# Side-chain replacements in a minibinder against a RelE/ParE family toxin

The target is a type II toxin-antitoxin system RelE/ParE family toxin from unclassified Salinisphaera.

Target sequence: MIYNVYLRRAAERDVVEAQQWYEQQQAGLAAEFNAEFNALMDRLAEAPFLYPQKYRGVRRAVLRRFPFLIWYQVQESRITILACTHGKANPIKLPSRLR

Starting binder sequence: MKEVEEAYEEAMADLEEILESGSENESFPYDLKFEATLLMLRAKRLYRELRRNEGSPDGRRIARELRELLNSEEVKRLLREYRRLKREYEEEED

Here is the predicted structure of the unmutated complex.
């Protein structure tokens, strides 16, 4: 069964900001970030329960090469990406963004 | 060059429109927006370097690279897909 992946607007902004930041650091780095992000989305679409829950109904995936956490929910055949946050750079200010 | 500047500005406007589309209802796929962002970032970098090297052999090489990007299958495919989705969306709106 293949799940559909959707991003909330806030999660879209998170990814765009990451792409912009990485490209400022090195040409081509945004493309590498995007490729890993898309690969994770493909994995989630096929195996949405691969990563454990951290809150009721909210799961946390990690990117392999980049210190980013992907927060998502699974509802029926839909995966909703709630946020894409930098790992340990800041304490989690999750509550409002995950609701 | 004036010709490449016009092509750049036109392409950037088109790509930016993709990025702004499909707010909360997610009518447009997220990967389309992220591809548009990547292309915009690559084009902006080349354009900035072109302006810094205007009138030199490096500037001519950079202008060629920028034209190749703007005419690439990546950009053409992305814009075709966006325009197709935009037409479908407009035909269904009230």
């Amino acid at each position: 069964m293949i799940y559909n992946v959707y991003l909330r607007r806030a999660a879209e902004r998170d990814v765009v900001e990451a792409q912009q930041w990485y490209e400022q650091q090195q040409a081509g780095l945004a493309a590498e970030f995007n490729a890993e992000f898309n690969a994770l989305m493909d994995r989630l679409a096929e195996a949405p329960f691969l990563y454990p829950q951290k809150y009721r109904g909210v799961r946390r995936a990690v990117l392999r090469r980049f210190p980013f956490l992907i927060w998502y929910q699974v509802q029926e055949s839909r995966i909703t990406i709630l946020a894409c946050t930098h790992g340990k750079a800041n304490p989690i200010k999750l509550p409002s963004r995950l609701r | 060059m004036k010709e490449v500047e016009e092509a750049y500005e036109e392409a950037m406007a088109d790509l930016e429109e993709i990025l702004e589309s499909g707010s909360e209802n997610e009518s447009f796929p997220y990967d389309l927006k992220f591809e548009a962002t990547l292309l915009m970032l690559r084009a902006k970098r080349l354009y900035r370097e072109l302006r810094r090297n205007e009138g030199s052999p490096d500037g001519r090489r950079i202008a060629r690279e920028l034209r190749e990007l703007l005419n690439s299958e990546e950009v053409k495919r992305l814009l075709r897909e966006y325009r197709r989705l935009k037409r479908e969306y407009e035909e269904e709106e009230d």

All structures and effects described here are computed predictions, assessed at the binding interface rather than measured.

## Trial 1: L38F and L41M

Both replacements lie in binder helix 2, where L38 rests against target A30, A31 and N34, and L41 against target Q19, Q20 and E23. If they are introduced, the predicted verdict for binding is severe impairment. No reliable complex emerges, suggesting that hydrophobicity alone is insufficient and that leucine's shape matters at one or both sites. The starting design remains the parent, the best design so far.

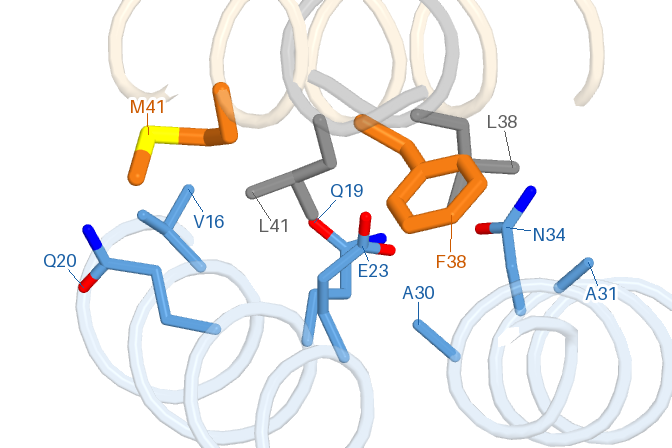
Binder L38F and L41M near target Q19, E23, A30 and N34, with old side chains gray, new ones orange and target residues blue. Each close-up shows one of several predicted models, with close polar atoms joined by dashes; some don't hold up in repeat predictions, and the text doesn't count them.

## Trial 2: T37S and L38K

In binder helix 2, T37 contacts target Q19, and L38 covers target A30, A31 and N34. Our model suggests that T37S with L38K greatly hinders recognition of the target. The binder cannot be placed with confidence. A charged lysine probably suits the alanine patch poorly, although losing threonine's methyl group may contribute.

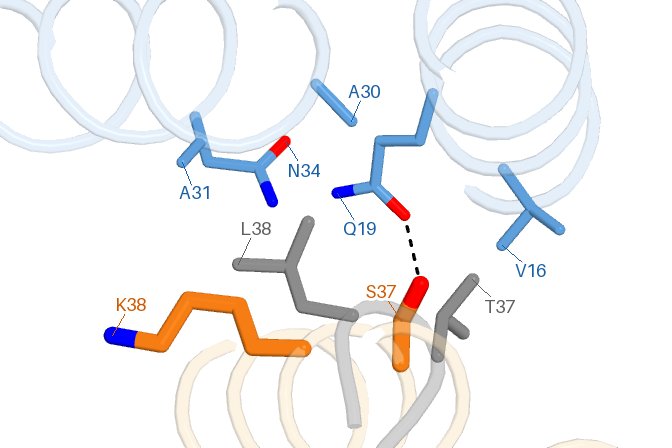
Binder T37S and L38K near target V16, Q19, A30, A31 and N34.

## Trial 3: K33R and F34N

Binder K33, in helix 2, forms a salt bridge with target E12. Its neighbor F34 contacts target L7, E12, V15, V16 and F37, and makes a backbone hydrogen bond to target Q19. With K33R and F34N, the modelled complex seems far more loosely bound, and its geometry is uncertain. Arginine preserves the charge, so the likelier cause is a small, polar asparagine facing a largely hydrophobic surface.

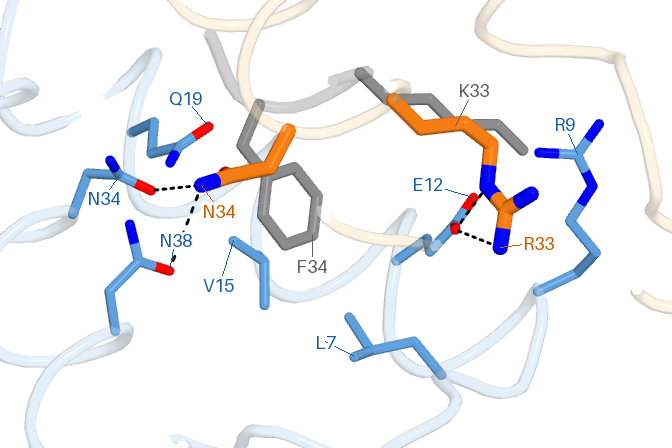
Binder K33R and F34N near target L7, E12, V15 and Q19.

## Trial 4: L38R and L41F

These replacements alter the helix 2 leucines that cover the target's A30–A31 patch and its Q19, Q20 and E23. If both are introduced, the expected result is much weaker binding. No dependable pose is found. Charge at binder position 38 or a rigid ring at 41 could disrupt close helix packing.

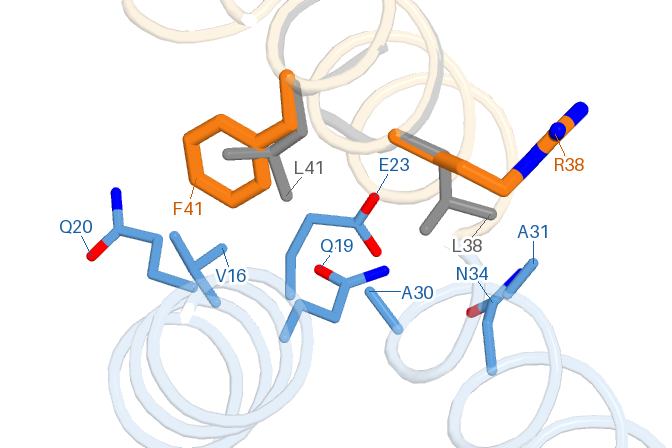
Binder L38R and L41F, overlaid on the parent's pose, near target Q19, Q20, E23, A30 and A31.

## Trial 5: S23K, E26R, K33R and R45Y

In a binder loop, S23 grazes target R9 and E26 contacts target Y6. In helix 2, K33 pairs with target E12 and R45 lies against target A27. Our model suggests that the four replacements strongly hinder recognition. The binder's placement is unresolved, so contacts cannot explain the loss, though a more positive loop might repel target R9.

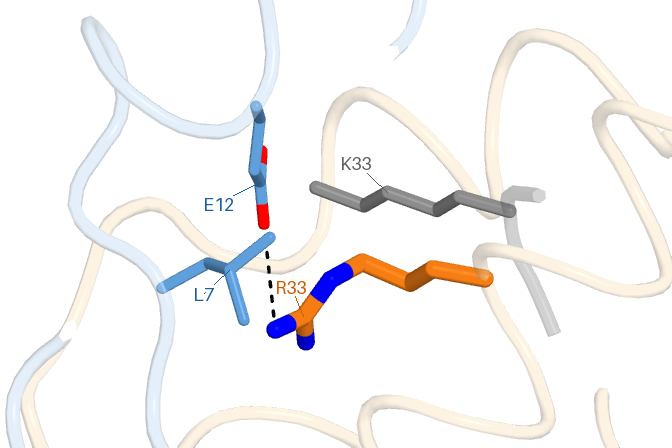
Binder K33R near target L7 and E12.

## Trial 6: F34S and L41N

Binder F34 occupies the hydrophobic surface around target L7, V15 and F37, while binder L41 lies along target Q19, Q20 and E23. With F34S and L41N, the predicted complex seems much looser. It has no well-defined arrangement, plausibly because two substantial nonpolar side chains on helix 2 become small and polar.

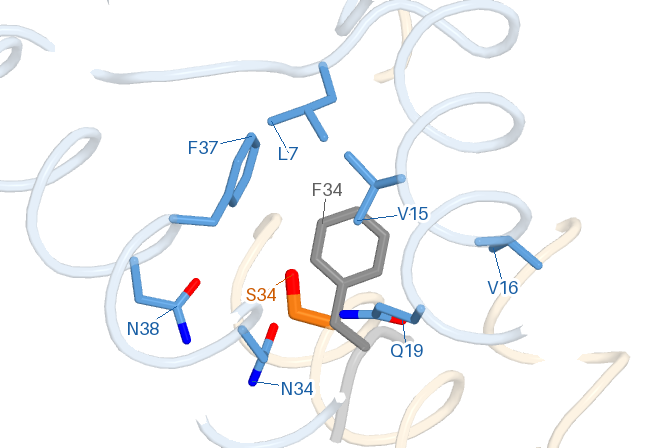
Binder F34S near target L7, V15, V16 and F37.

## Trial 7: E26D and F34V

These replacements shorten binder loop residue E26, which touches target Y6, and binder F34, which reaches target L7, V15 and F37, among others. If they are introduced, the computed verdict is a large impairment, with no trustworthy pose. Valine is hydrophobic but probably too short to fill the ring's space; an effect of E26D cannot be excluded.

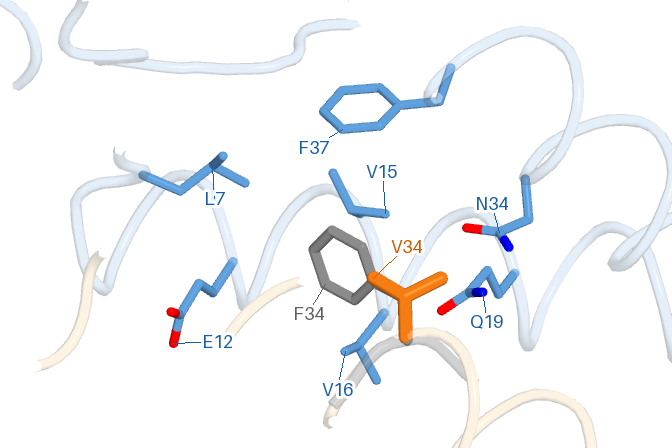
Binder F34V, overlaid on the parent's pose, near target L7, V15, V16 and F37.

## Trial 8: T37V and Y89L

Binder T37 contacts target Q19, whereas Y89, in helix 4, makes no persistent target contact. Our model suggests that T37V with Y89L enhances recognition of the target. Binder V37 now touches target V16 as well as Q19, and binder S21 gains a backbone hydrogen bond to target R9. Exchanging a hydroxyl for a methyl likely extends the nonpolar face with little change in size, although Y89L may act indirectly. Both replacements pass into the new parent.

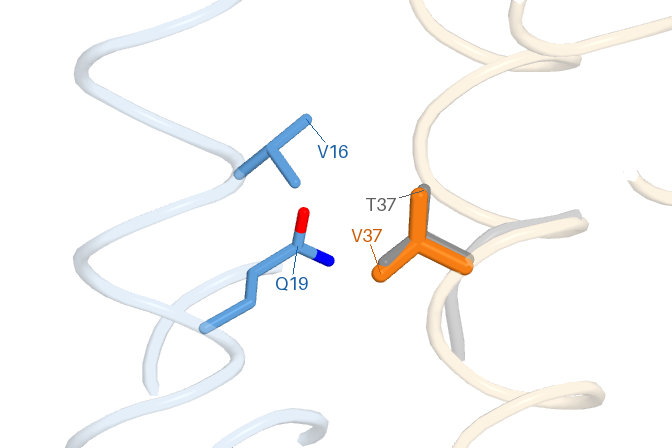
Binder T37V near target V16 and Q19.

## Trial 9: E20Y, E24W, N25Y and L41Y

Binder E20, in helix 1, brushes target R9, and loop residue E24 rests against it. Binder N25 has no stable partner, and L41 contacts target Q19, Q20 and E23. With aromatics at all four positions, the modelled complex seems far more loosely bound. No credible docking emerges; the rings may crowd the interface or distort the loop.

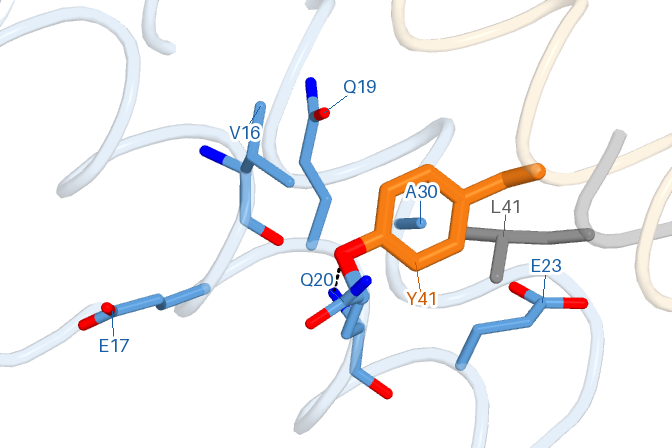
Binder L41Y near target Q19, Q20 and E23.

## Trial 10: L19E, E24V, Y30H and L38Q

Binder L19, in helix 1, skims target R9 and V16, and binder E24 contacts that same arginine. In helix 2, Y30 covers target V5, L7, F37 and M41, and L38 covers target A30, A31 and N34. If the four replacements are introduced, binding is predicted to suffer severely.

Binder H30 retains only target L7, Q38 loses target N34, and E19 and V24 make no lasting contact. Binder E35 gains a hydrogen bond to target N34, but S21 loses its bond to target R9 and K33 its packing against target E12. Reduced nonpolar coverage is a plausible cause.

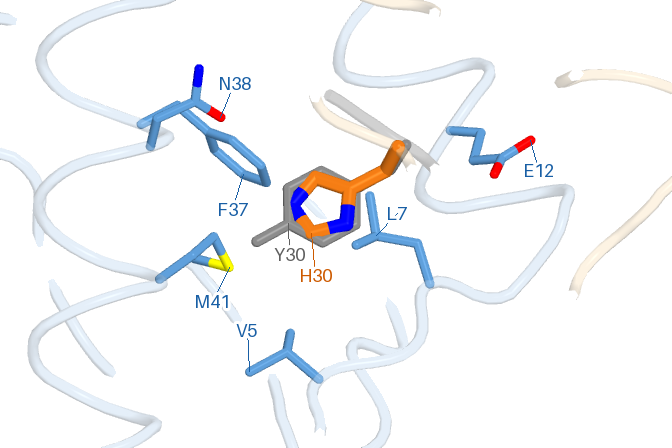
Binder Y30H near target V5, L7, F37 and M41.

## Trial 11: E20R, F34H, L38M and L41Y

Binder E20 lightly touches target R9, while F34, L38 and L41 meet the target around V15, A30 and Q20, respectively. Our model suggests that these replacements sharply hinder recognition. The binding mode is uncertain, probably because the packing face of helix 2 changes in both shape and polarity.

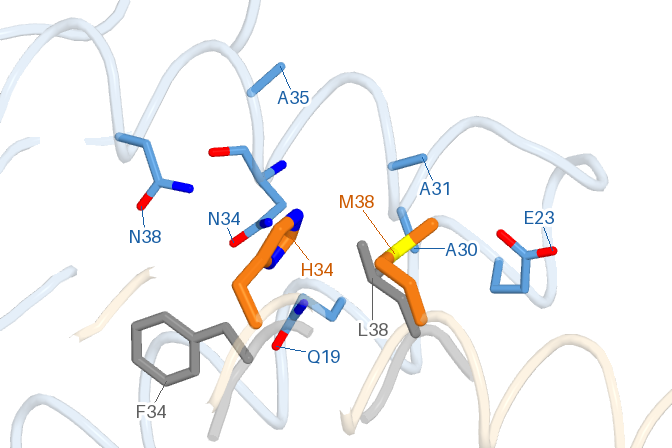
Binder F34H and L38M, overlaid on the parent's pose, near target Q19, A30, A31 and N34.

## Trial 12: D31R, Y47M, L85F and E93P

Binder D31 and Y47 lie in helix 2, L85 in helix 4 and E93 in the terminal loop; none consistently touches the target. With these four replacements, the predicted complex seems more tightly bound. Binder R31 contacts target N38 and forms a salt bridge with target D42, while F34 loses its backbone hydrogen bond to target Q19. The other new residues make no steady contact, so charge complementarity at position 31 is the likeliest explanation, though it is not tested alone. All four are carried into the new parent.

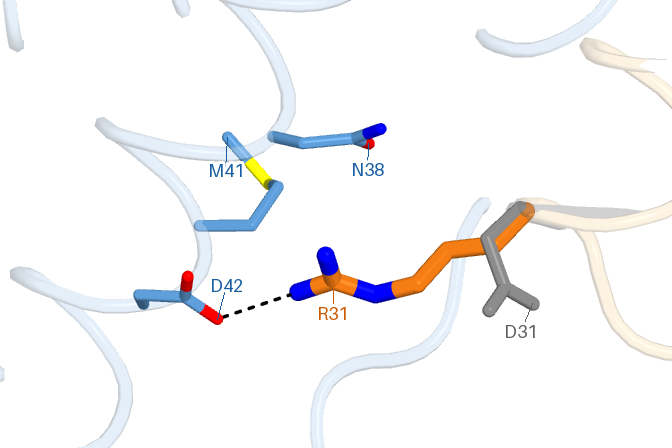
Binder D31R near target N38, M41 and D42.

## Trial 13: S27P and K33R

Binder loop residue S27 grazes target E12, and binder K33 pairs with that glutamate while lying near the like-charged target R9. If S27P and K33R are introduced, the predicted verdict is essentially no change. Binder R33 keeps the salt bridge and avoids target R9, and P27 has no regular contact. Relief of repulsion may offset the lost contacts of binder S21, Y30 and V37 with target R9, F37 and Q19, respectively. The parent is retained.

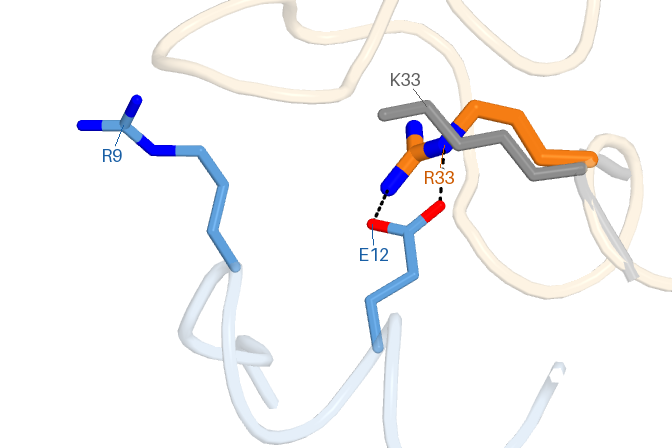
Binder K33R near target R9 and E12.

## Trial 14: D58T and E90A

Binder D58, in helix 3, and E90, in helix 4, have no sustained target contact. Our model suggests that D58T with E90A does not appreciably affect recognition. Neither new residue engages the target, which likely explains the result, although binder L19 gains a backbone hydrogen bond to target R9. The parent is unchanged.

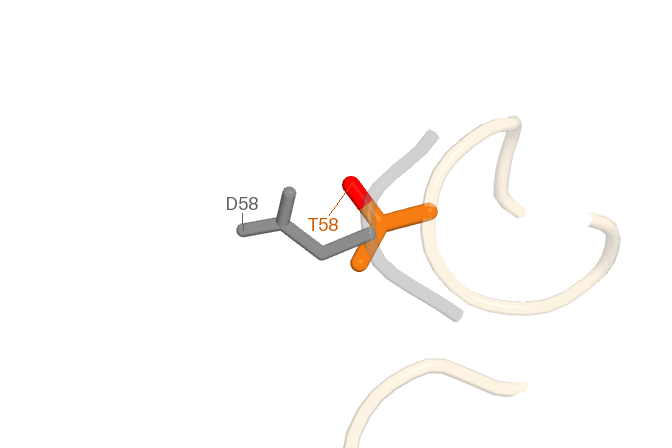
Binder D58T, with no target residue near enough to be drawn.

## Trial 15: F34L and L38K

Binder F34 spans target L7, E12, V15, V16 and F37, and L38 meets target A30, A31 and N34. With F34L and L38K, the computed complex seems far more loosely bound. Binder L34 packs against only target V15 and F37, K38 against only target A31, and S21 loses its bond to target R9. The backbone hydrogen bond to target Q19 returns, suggesting that broad packing matters more than this bond.

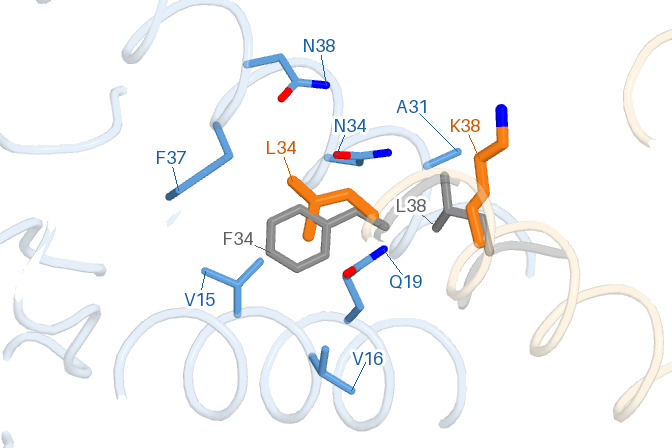
Binder F34L and L38K near target V15, Q19, A31 and F37.

## Trial 16: L19F, S27R, Y30R and R45E

Binder L19 and S27 make marginal contact with target V16 and E12, respectively, and Y30 covers target V5, L7, F37 and M41. Binder R45 touches target A27 and binds target E23 through a salt bridge and a hydrogen bond to its backbone. If the four replacements are introduced, the expected verdict is severe impairment.

Binder R30 reaches target N38 and D42 but keeps only M41 of its hydrophobic partners. Binder R27 and E45 are disengaged, F19 contacts target V16 while F34 loses it, and S21 loses its bond to target R9. New polar links from binder S23 to target E12 and binder E26 to target R78 apparently cannot offset the lost aromatic packing and the charge reversal near target E23. The parent is kept.

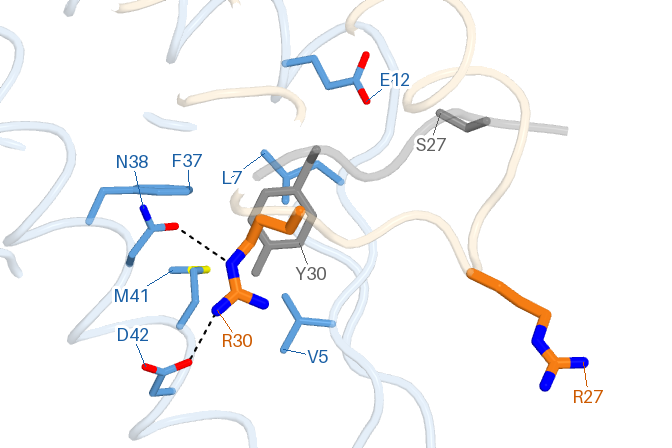
Binder Y30R and S27R near target V5, L7, E12, N38, M41 and D42.

## The best design

The best design comes from trial 12 and carries D31R, T37V, Y47M, L85F, Y89L and E93P. It is predicted to bind far better than the starting design, with a confidently modelled interface.

Final binder sequence: MKEVEEAYEEAMADLEEILESGSENESFPYRLKFEAVLLMLRAKRLMRELRRNEGSPDGRRIARELRELLNSEEVKRLLREYRRFKRELEEEPD

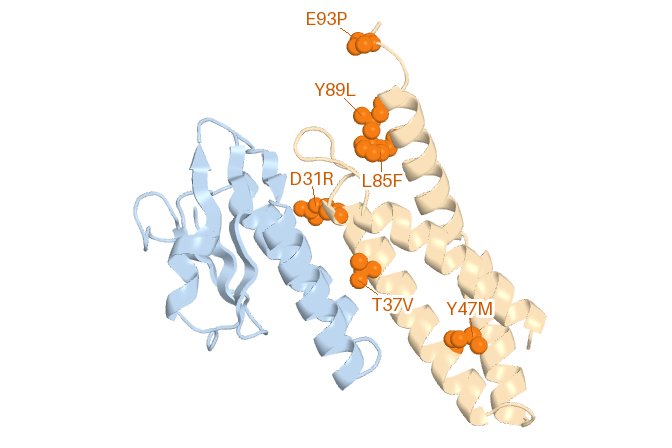
The whole final complex, with the target pale blue, the binder pale orange and side chains that differ from the start as orange spheres.

## What the target wants from a binder

The predictions favor a closely fitted hydrophobic face on binder helix 2. Aromatic Y30 and F34 cover the target surface formed by V5, L7, V15, V16, F37 and M41. A compact, nonpolar V37 meets target V16 and Q19, and leucines at binder positions 38 and 41 fit around target A30 and Q20, respectively.

They also favor complementary charge around this face: binder R31 opposite target D42, lysine or arginine at 33 opposite target E12, and R45 opposite target E23.

The predictions disfavor designs with smaller or more polar residues at binder position 34, histidine or arginine at 30, or a loss of positive charge at 45. The same holds for every tested departure from leucine at 38 or 41, even a hydrophobic one, and added polar contacts do not appear to repay lost packing. Because every trial combines replacements, these preferences for individual positions remain inferences.